Student: The target is a DUF6265 domain-containing protein: MIRLTLCLLAFGACSTATHAEEADPNRLDWLTGCWQGDDGMTREVWSGSEDGYYFGYSVVLKDGHAVFFEQMRIDPAPLPVFNAYPRGNGPSAFPATSLSDARITFANPEHDFPQKIEYWREGDSLRALISKMDGSSPGAFNYTPCTDP

The starting minibinder is: QKREYSILSMSAFVKFKRFNMAFNAAKKAGDVEGIRRVFRELRAEIAAAGDPLEREELEEILEMLEDDFGEAEAQ

Every structure and binding outcome here comes from computation, not from experiment.

What happens with the binder mutations S9D/K17E/L65N?

Tutor: Binder K17, in helix 1, forms a salt bridge with target D39 and rests on target F141. S9 grazes target F68 and R87, and L65 grazes target K62. The mutant is predicted to be strongly deleterious, with no reliable bound arrangement. Placing a negative charge beside D39 is a plausible cause, though it isn't isolated.

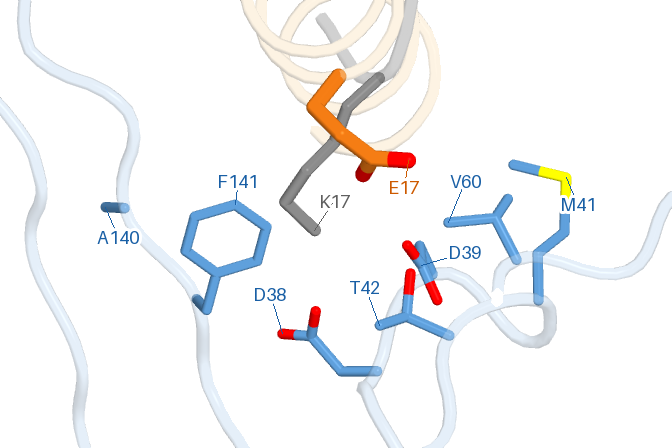
K17E near target D39 and F141, with the old side chain gray, the new one orange and target residues blue. Dashes in these pictures mark polar contacts in a single prediction; the discussion ignores those that don't recur across predictions.

Student: What about F16K/K17A/D68E?

Tutor: Next to K17, binder F16 lies against target M41, K62 and V67, while D68, in helix 3, pairs with that same K62. The prediction is strongly deleterious. No convincing complex emerges, perhaps because an aromatic contact and the K17 salt bridge vanish together.

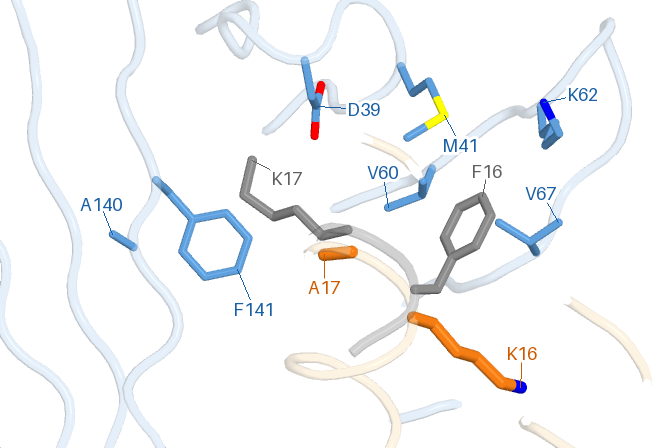
F16K/K17A laid onto the earlier pose, near target D39, M41, K62 and V67.

Student: And E4H/M10E/V14T/K17G?

Tutor: Binder M10 and V14, in helix 1, both touch target F113 and I130, and reach target F68 and G139 respectively. E4 skims target H65, and K17 has its salt bridge. This set is predicted to be strongly deleterious, leaving the binder's placement uncertain. Charged or polar groups probably suit that hydrophobic patch poorly, and glycine may weaken the helix.

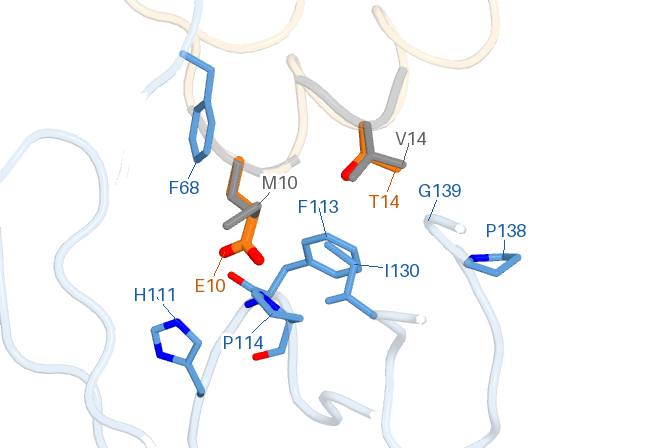
M10E/V14T laid onto the earlier pose, near target F68, F113 and I130.

Student: How does Y5E/N20Q/L65W fare?

Tutor: Binder Y5, in the opening loop, leans on target H65 and makes a backbone hydrogen bond to it. N20 touches target M41 and hydrogen-bonds to target K62, which L65 grazes. The result is predicted to be strongly deleterious. With no trustworthy pose, crowding around K62 by the larger side chains is only a guess.

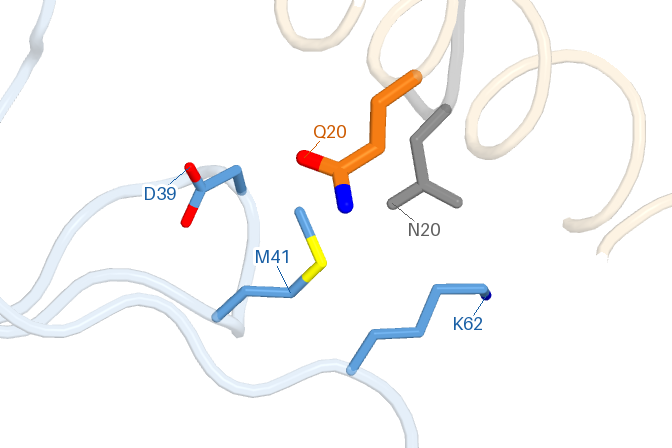
N20Q laid onto the earlier pose, near target D39, M41 and K62.

Student: What does I7V/L8M/E57D do?

Tutor: Binder I7, in the loop, nestles against target A66 through F69 and R87, with a backbone hydrogen bond to R87. L8 pairs its backbone with target V67, and E57 brushes target R87. These mutations are predicted to be deleterious. The bound geometry is unresolved, but valine may be too short to fill isoleucine's place.

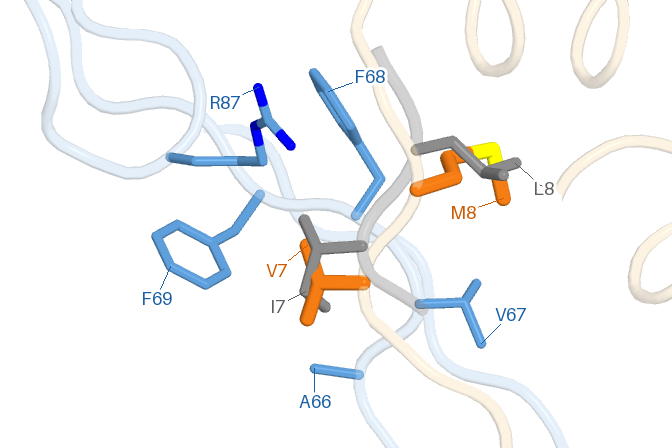
I7V/L8M beside target A66, V67, F68, F69 and R87.

Student: And E57K/M64H/L65Q?

Tutor: All lie in binder helix 3, where M64 rests on target V67, and E57 and L65 lightly touch target R87 and K62. The prediction is deleterious, without a dependable pose. Making two hydrophobic residues polar could disturb either the interface or the binder's fold.

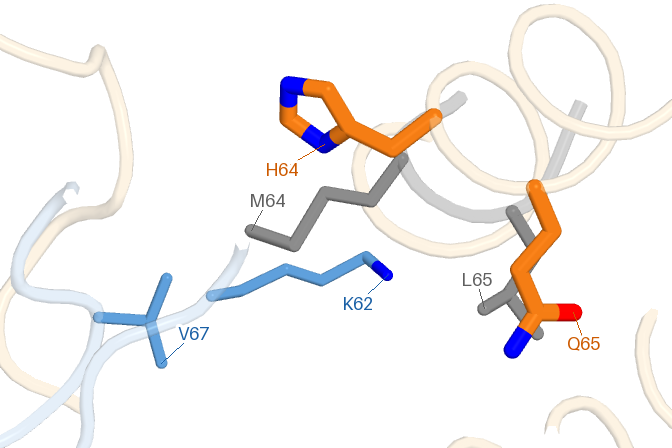
M64H/L65Q laid onto the earlier pose, near target K62 and V67.

Student: What comes of Y5M/V14L/F16Y?

Tutor: Binder Y5 holds target H65, V14 meets target F113, I130 and G139, and F16 covers target M41, K62 and V67. This mutant is predicted to be deleterious. M5 moves to V67, L14 trades G139 for target F141, and Y16 keeps only M41. Binder N20 also loses its hydrogen bond to K62, so the added bulk may keep helix 1 from seating well.

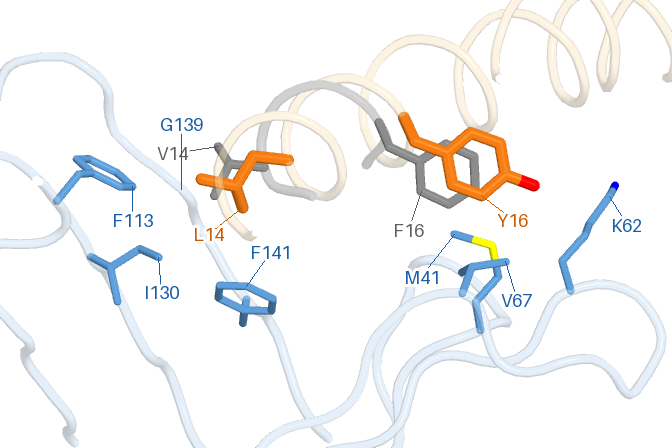
V14L/F16Y among target M41, K62, F113, I130 and F141.

Student: How about L8Y/K17A/L65Y?

Tutor: Binder L8 bonds to the backbone of target V67, K17 engages target D39 and F141, and L65 skirts target K62. The combination is predicted to be strongly deleterious, and no clear binding mode appears. Losing K17 is again a suspect, though either tyrosine could contribute.

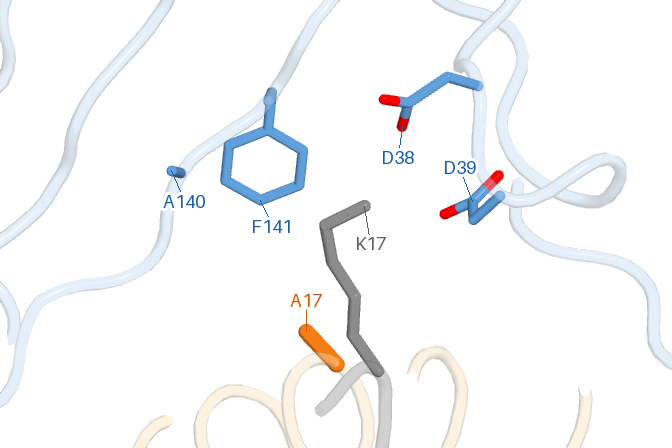
K17A laid onto the earlier pose, near target D39 and F141.

Student: And E4D/S6E/F13Y/F16N?

Tutor: Binder F13 sits against target V60, F68 and F141, and F16 against target M41, K62 and V67. E4 and S6 only skim target H65 to V67. The predicted effect is deleterious. The binder shifts: Y13 meets target F68, P86 and R87 and hydrogen-bonds to the backbone of target F69, E6 grazes R87, and D4 and N16 have no lasting partner. Added polarity may displace the helix from its hydrophobic seat.

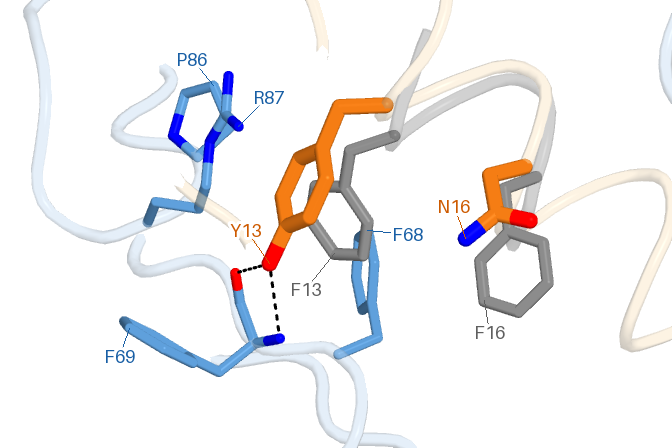
F13Y/F16N with the old binder laid onto the new pose, near target F68, F69, P86 and R87.

Student: What happens with I7M/M10F/K17R?

Tutor: Binder I7 contacts target A66 through F69 and R87, M10 contacts target F68, F113 and I130, and K17 pairs with target D39. The mutant is predicted to be deleterious, with no settled pose. Each mutation keeps its chemical class, which suggests that shape matters too.

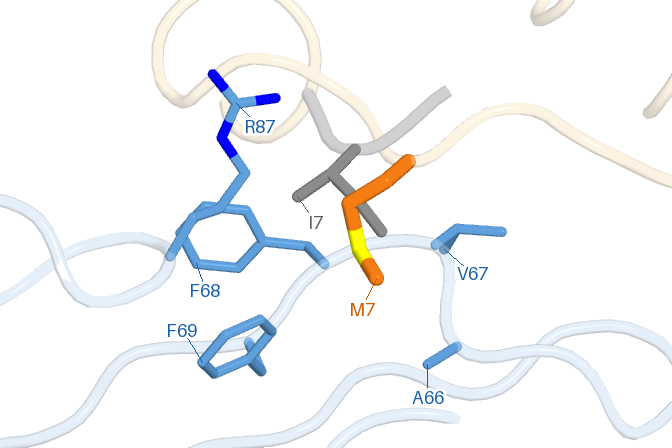
I7M beside target A66, V67, F68, F69 and R87.

Student: And K2R/S6G/F13L?

Tutor: Binder K2 has no steady partner, S6 brushes target A66 and V67, and F13 touches target V60, F68 and F141. This set is predicted to be beneficial and becomes the incumbent. L13 keeps V60 and F68, G6 grazes V67, R2 stays free, and binder M10 gains target P114. A smaller hydrophobic residue or a more flexible loop may let the helix settle, but neither is tested alone.

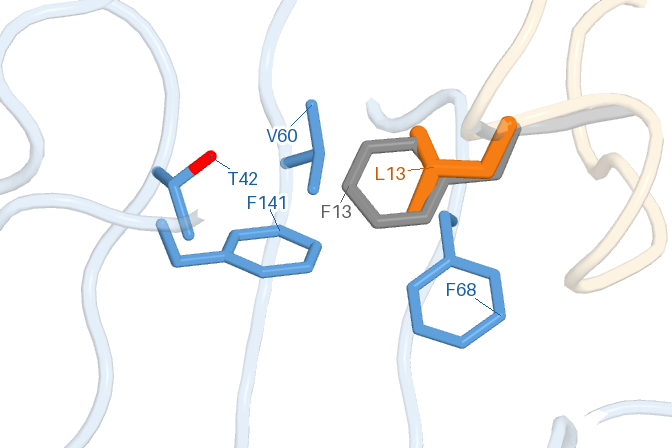
F13L near target T42, V60, F68 and F141.

Student: What does K17L/F39L/M64Y/D68E do to that incumbent?

Tutor: Binder K17 and D68 form salt bridges with target D39 and K62, M64 touches target V67, and F39, in helix 2, has no steady target contact. The prediction is strongly deleterious. L17 lies against target D39 and F141 without a charge pair, Y64 meets K62, E68 keeps its bridge, and L39 stays free. Binder M10 and S11 lose target P114 and F113. These contacts don't single out a cause.

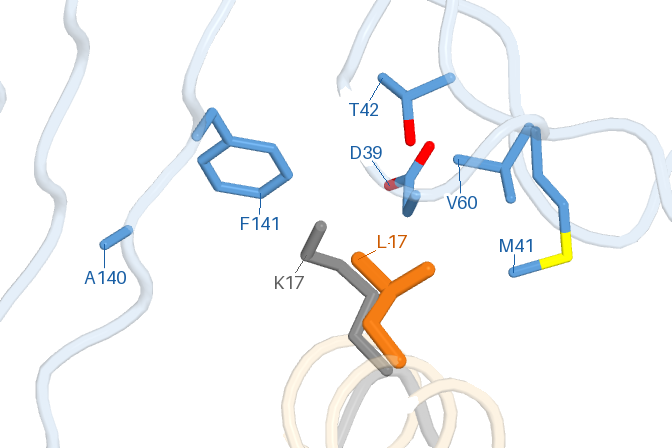
K17L near target D39, M41 and F141.

Student: And K17L/D68E/G70A?

Tutor: Binder K17 and D68 start with those same bridges, and G70 has no steady contact. This mutant is predicted to be neutral, so the incumbent stays. L17 retains target F141, E68 retains target K62, and binder M10 again loses target P114. The bridge at 17 thus seems dispensable here, and suspicion for the previous mutant falls on F39L or M64Y.

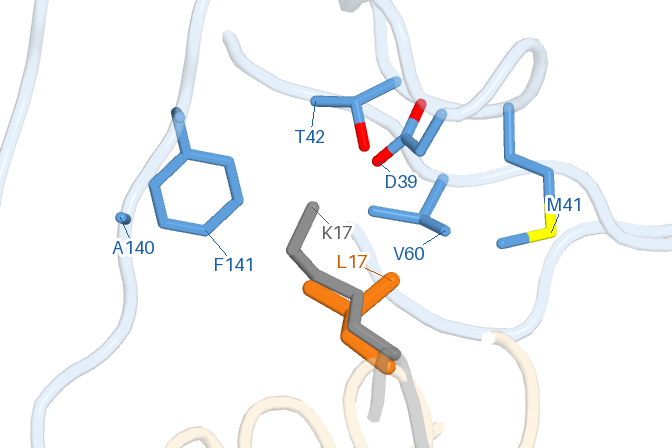
K17L beside target D39, V60 and F141.

Student: How does Y5L/M21K/K27L fare?

Tutor: In the incumbent, none of these binder residues touches the target consistently. The mutations are predicted to be beneficial, and all carry forward. L5 now rests on target V67, while K21 and L27 remain unengaged. Binder M64 moves from V67 to target K62, and binder N20 and D68 lose some packing. The new hydrophobic loop contact is a plausible reason, though helix 1 effects could contribute.

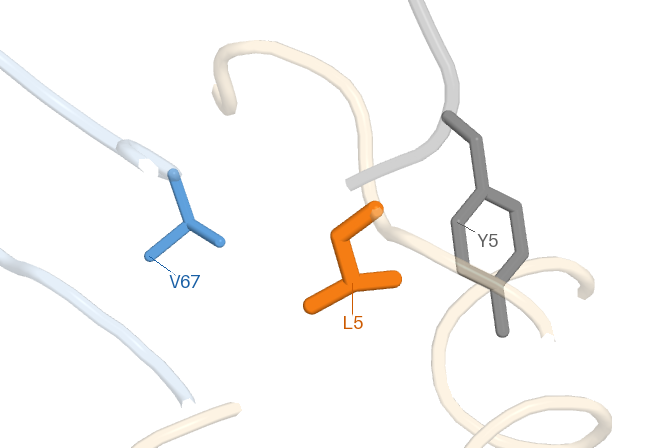
Y5L near target V67, with the old binder laid onto the new pose.

Student: What about E4P/L53E/M64Y/D68E?

Tutor: Binder E4 touches and hydrogen-bonds to target H65, L53 has no steady partner, and M64 and D68 both engage target K62. The prediction is beneficial, making this the incumbent. P4 lies against H65, E53 stays free, and E68 keeps the salt bridge, still near the like charge of target D63. Y64 holds K62 and adds a hydrogen bond to D63, which may help. Since M64Y is tolerated here, the earlier F39L may have disturbed the binder's fold, although the backgrounds differ.

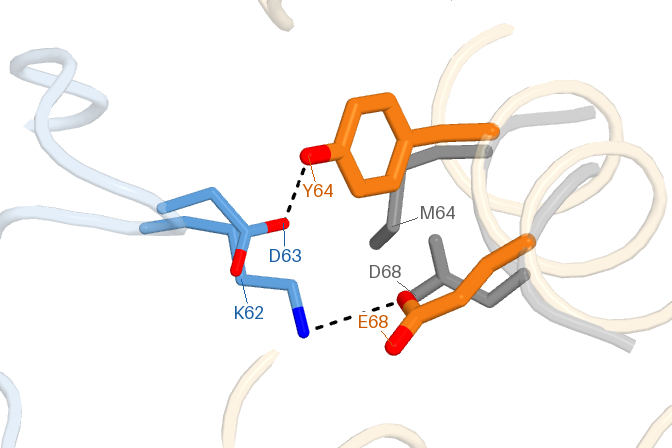
M64Y/D68E beside target K62 and D63.

Student: And L8I/S11Y/N20Q?

Tutor: Binder L8 pairs with the backbone of target V67, S11 grazes target F113, and N20 hydrogen-bonds to target K62. This set is predicted to be strongly deleterious. The pose slides, with I8 bonding instead to the backbones of target F69 and R87. Y11 presses on F113, and Q20 touches target M41 and K62 without the hydrogen bond. Binder R2 and P4 lose target D63 and H65. Tyrosine's bulk or isoleucine's branching may push the loop out of register.

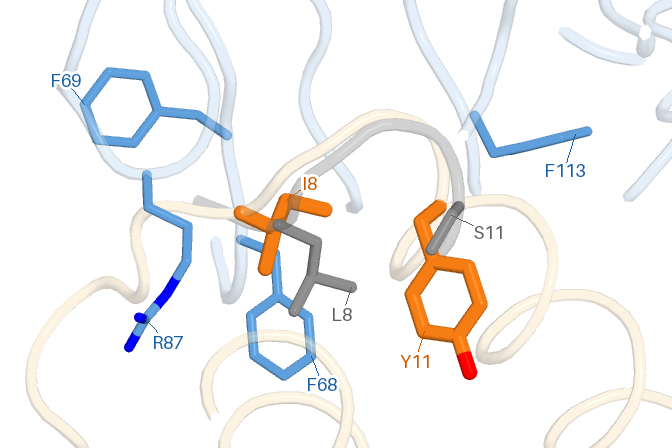
L8I/S11Y with the old binder laid onto the new pose, near target F68, F69, R87 and F113.

Student: What happens with G6N/F16N/E68D?

Tutor: Binder G6 skims target A66 and V67, F16 covers target M41 and K62, and E68 pairs with K62. The mutant is predicted to be strongly deleterious. N6 grazes V67, D68 keeps the bridge, and binder E53 gains one with target R87, but N16 has no lasting contact. Losing the ring is the likeliest explanation, though it isn't isolated.

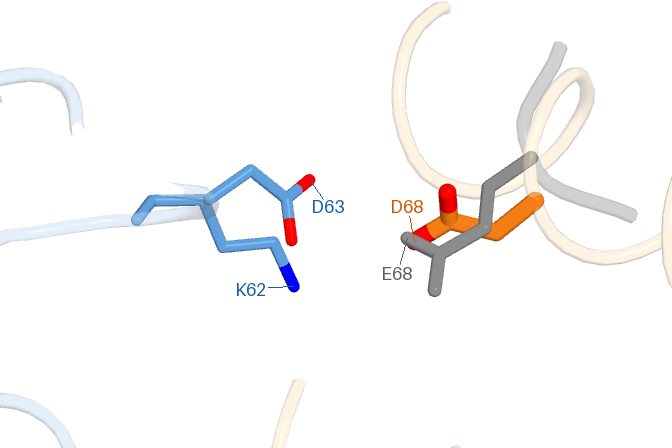
E68D beside target K62 and D63.

Student: Which design comes out best overall?

Tutor: The one carrying K2R/E4P/Y5L/S6G/F13L/M21K/K27L/L53E/M64Y/D68E. It is predicted to be far better than the start, with a confidently modelled interface: QRRPLGILSMSALVKFKRFNKAFNAALKAGDVEGIRRVFRELRAEIAAAGDPEEREELEEILEYLEDEFGEAEAQ

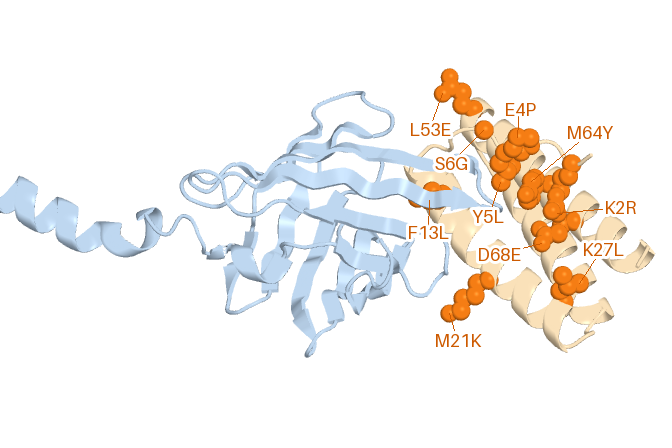
The final complex, with the target pale blue, the binder pale orange and side chains that differ from the start as orange spheres.

Student: So what does this target want from a binder?

Tutor: The predictions favor moderately sized hydrophobic residues on helix 1: binder M10, L13 and V14 against target V60, F68, F113 and I130. Binder F16 covers target M41 and K62, and every mutant replacing it fares worse. Binder K17 reaches target D39 and F141, though leucine can preserve the F141 contact in a neutral mutant.

In the loop, they favor binder P4, L5 and I7 along target H65 to F69, with L8 paired to the backbone of target V67. At the polar edge, they favor hydrogen bonds from binder N20 and Y64 to target K62 and D63 respectively, and an acid at binder position 68 for K62.

Because the mutations come in groups, individual roles remain inferences. Still, the predictions argue against polar or bulkier groups on the hydrophobic helix face, acidic or tiny residues at binder position 17, and changes that shift the loop's backbone pairing.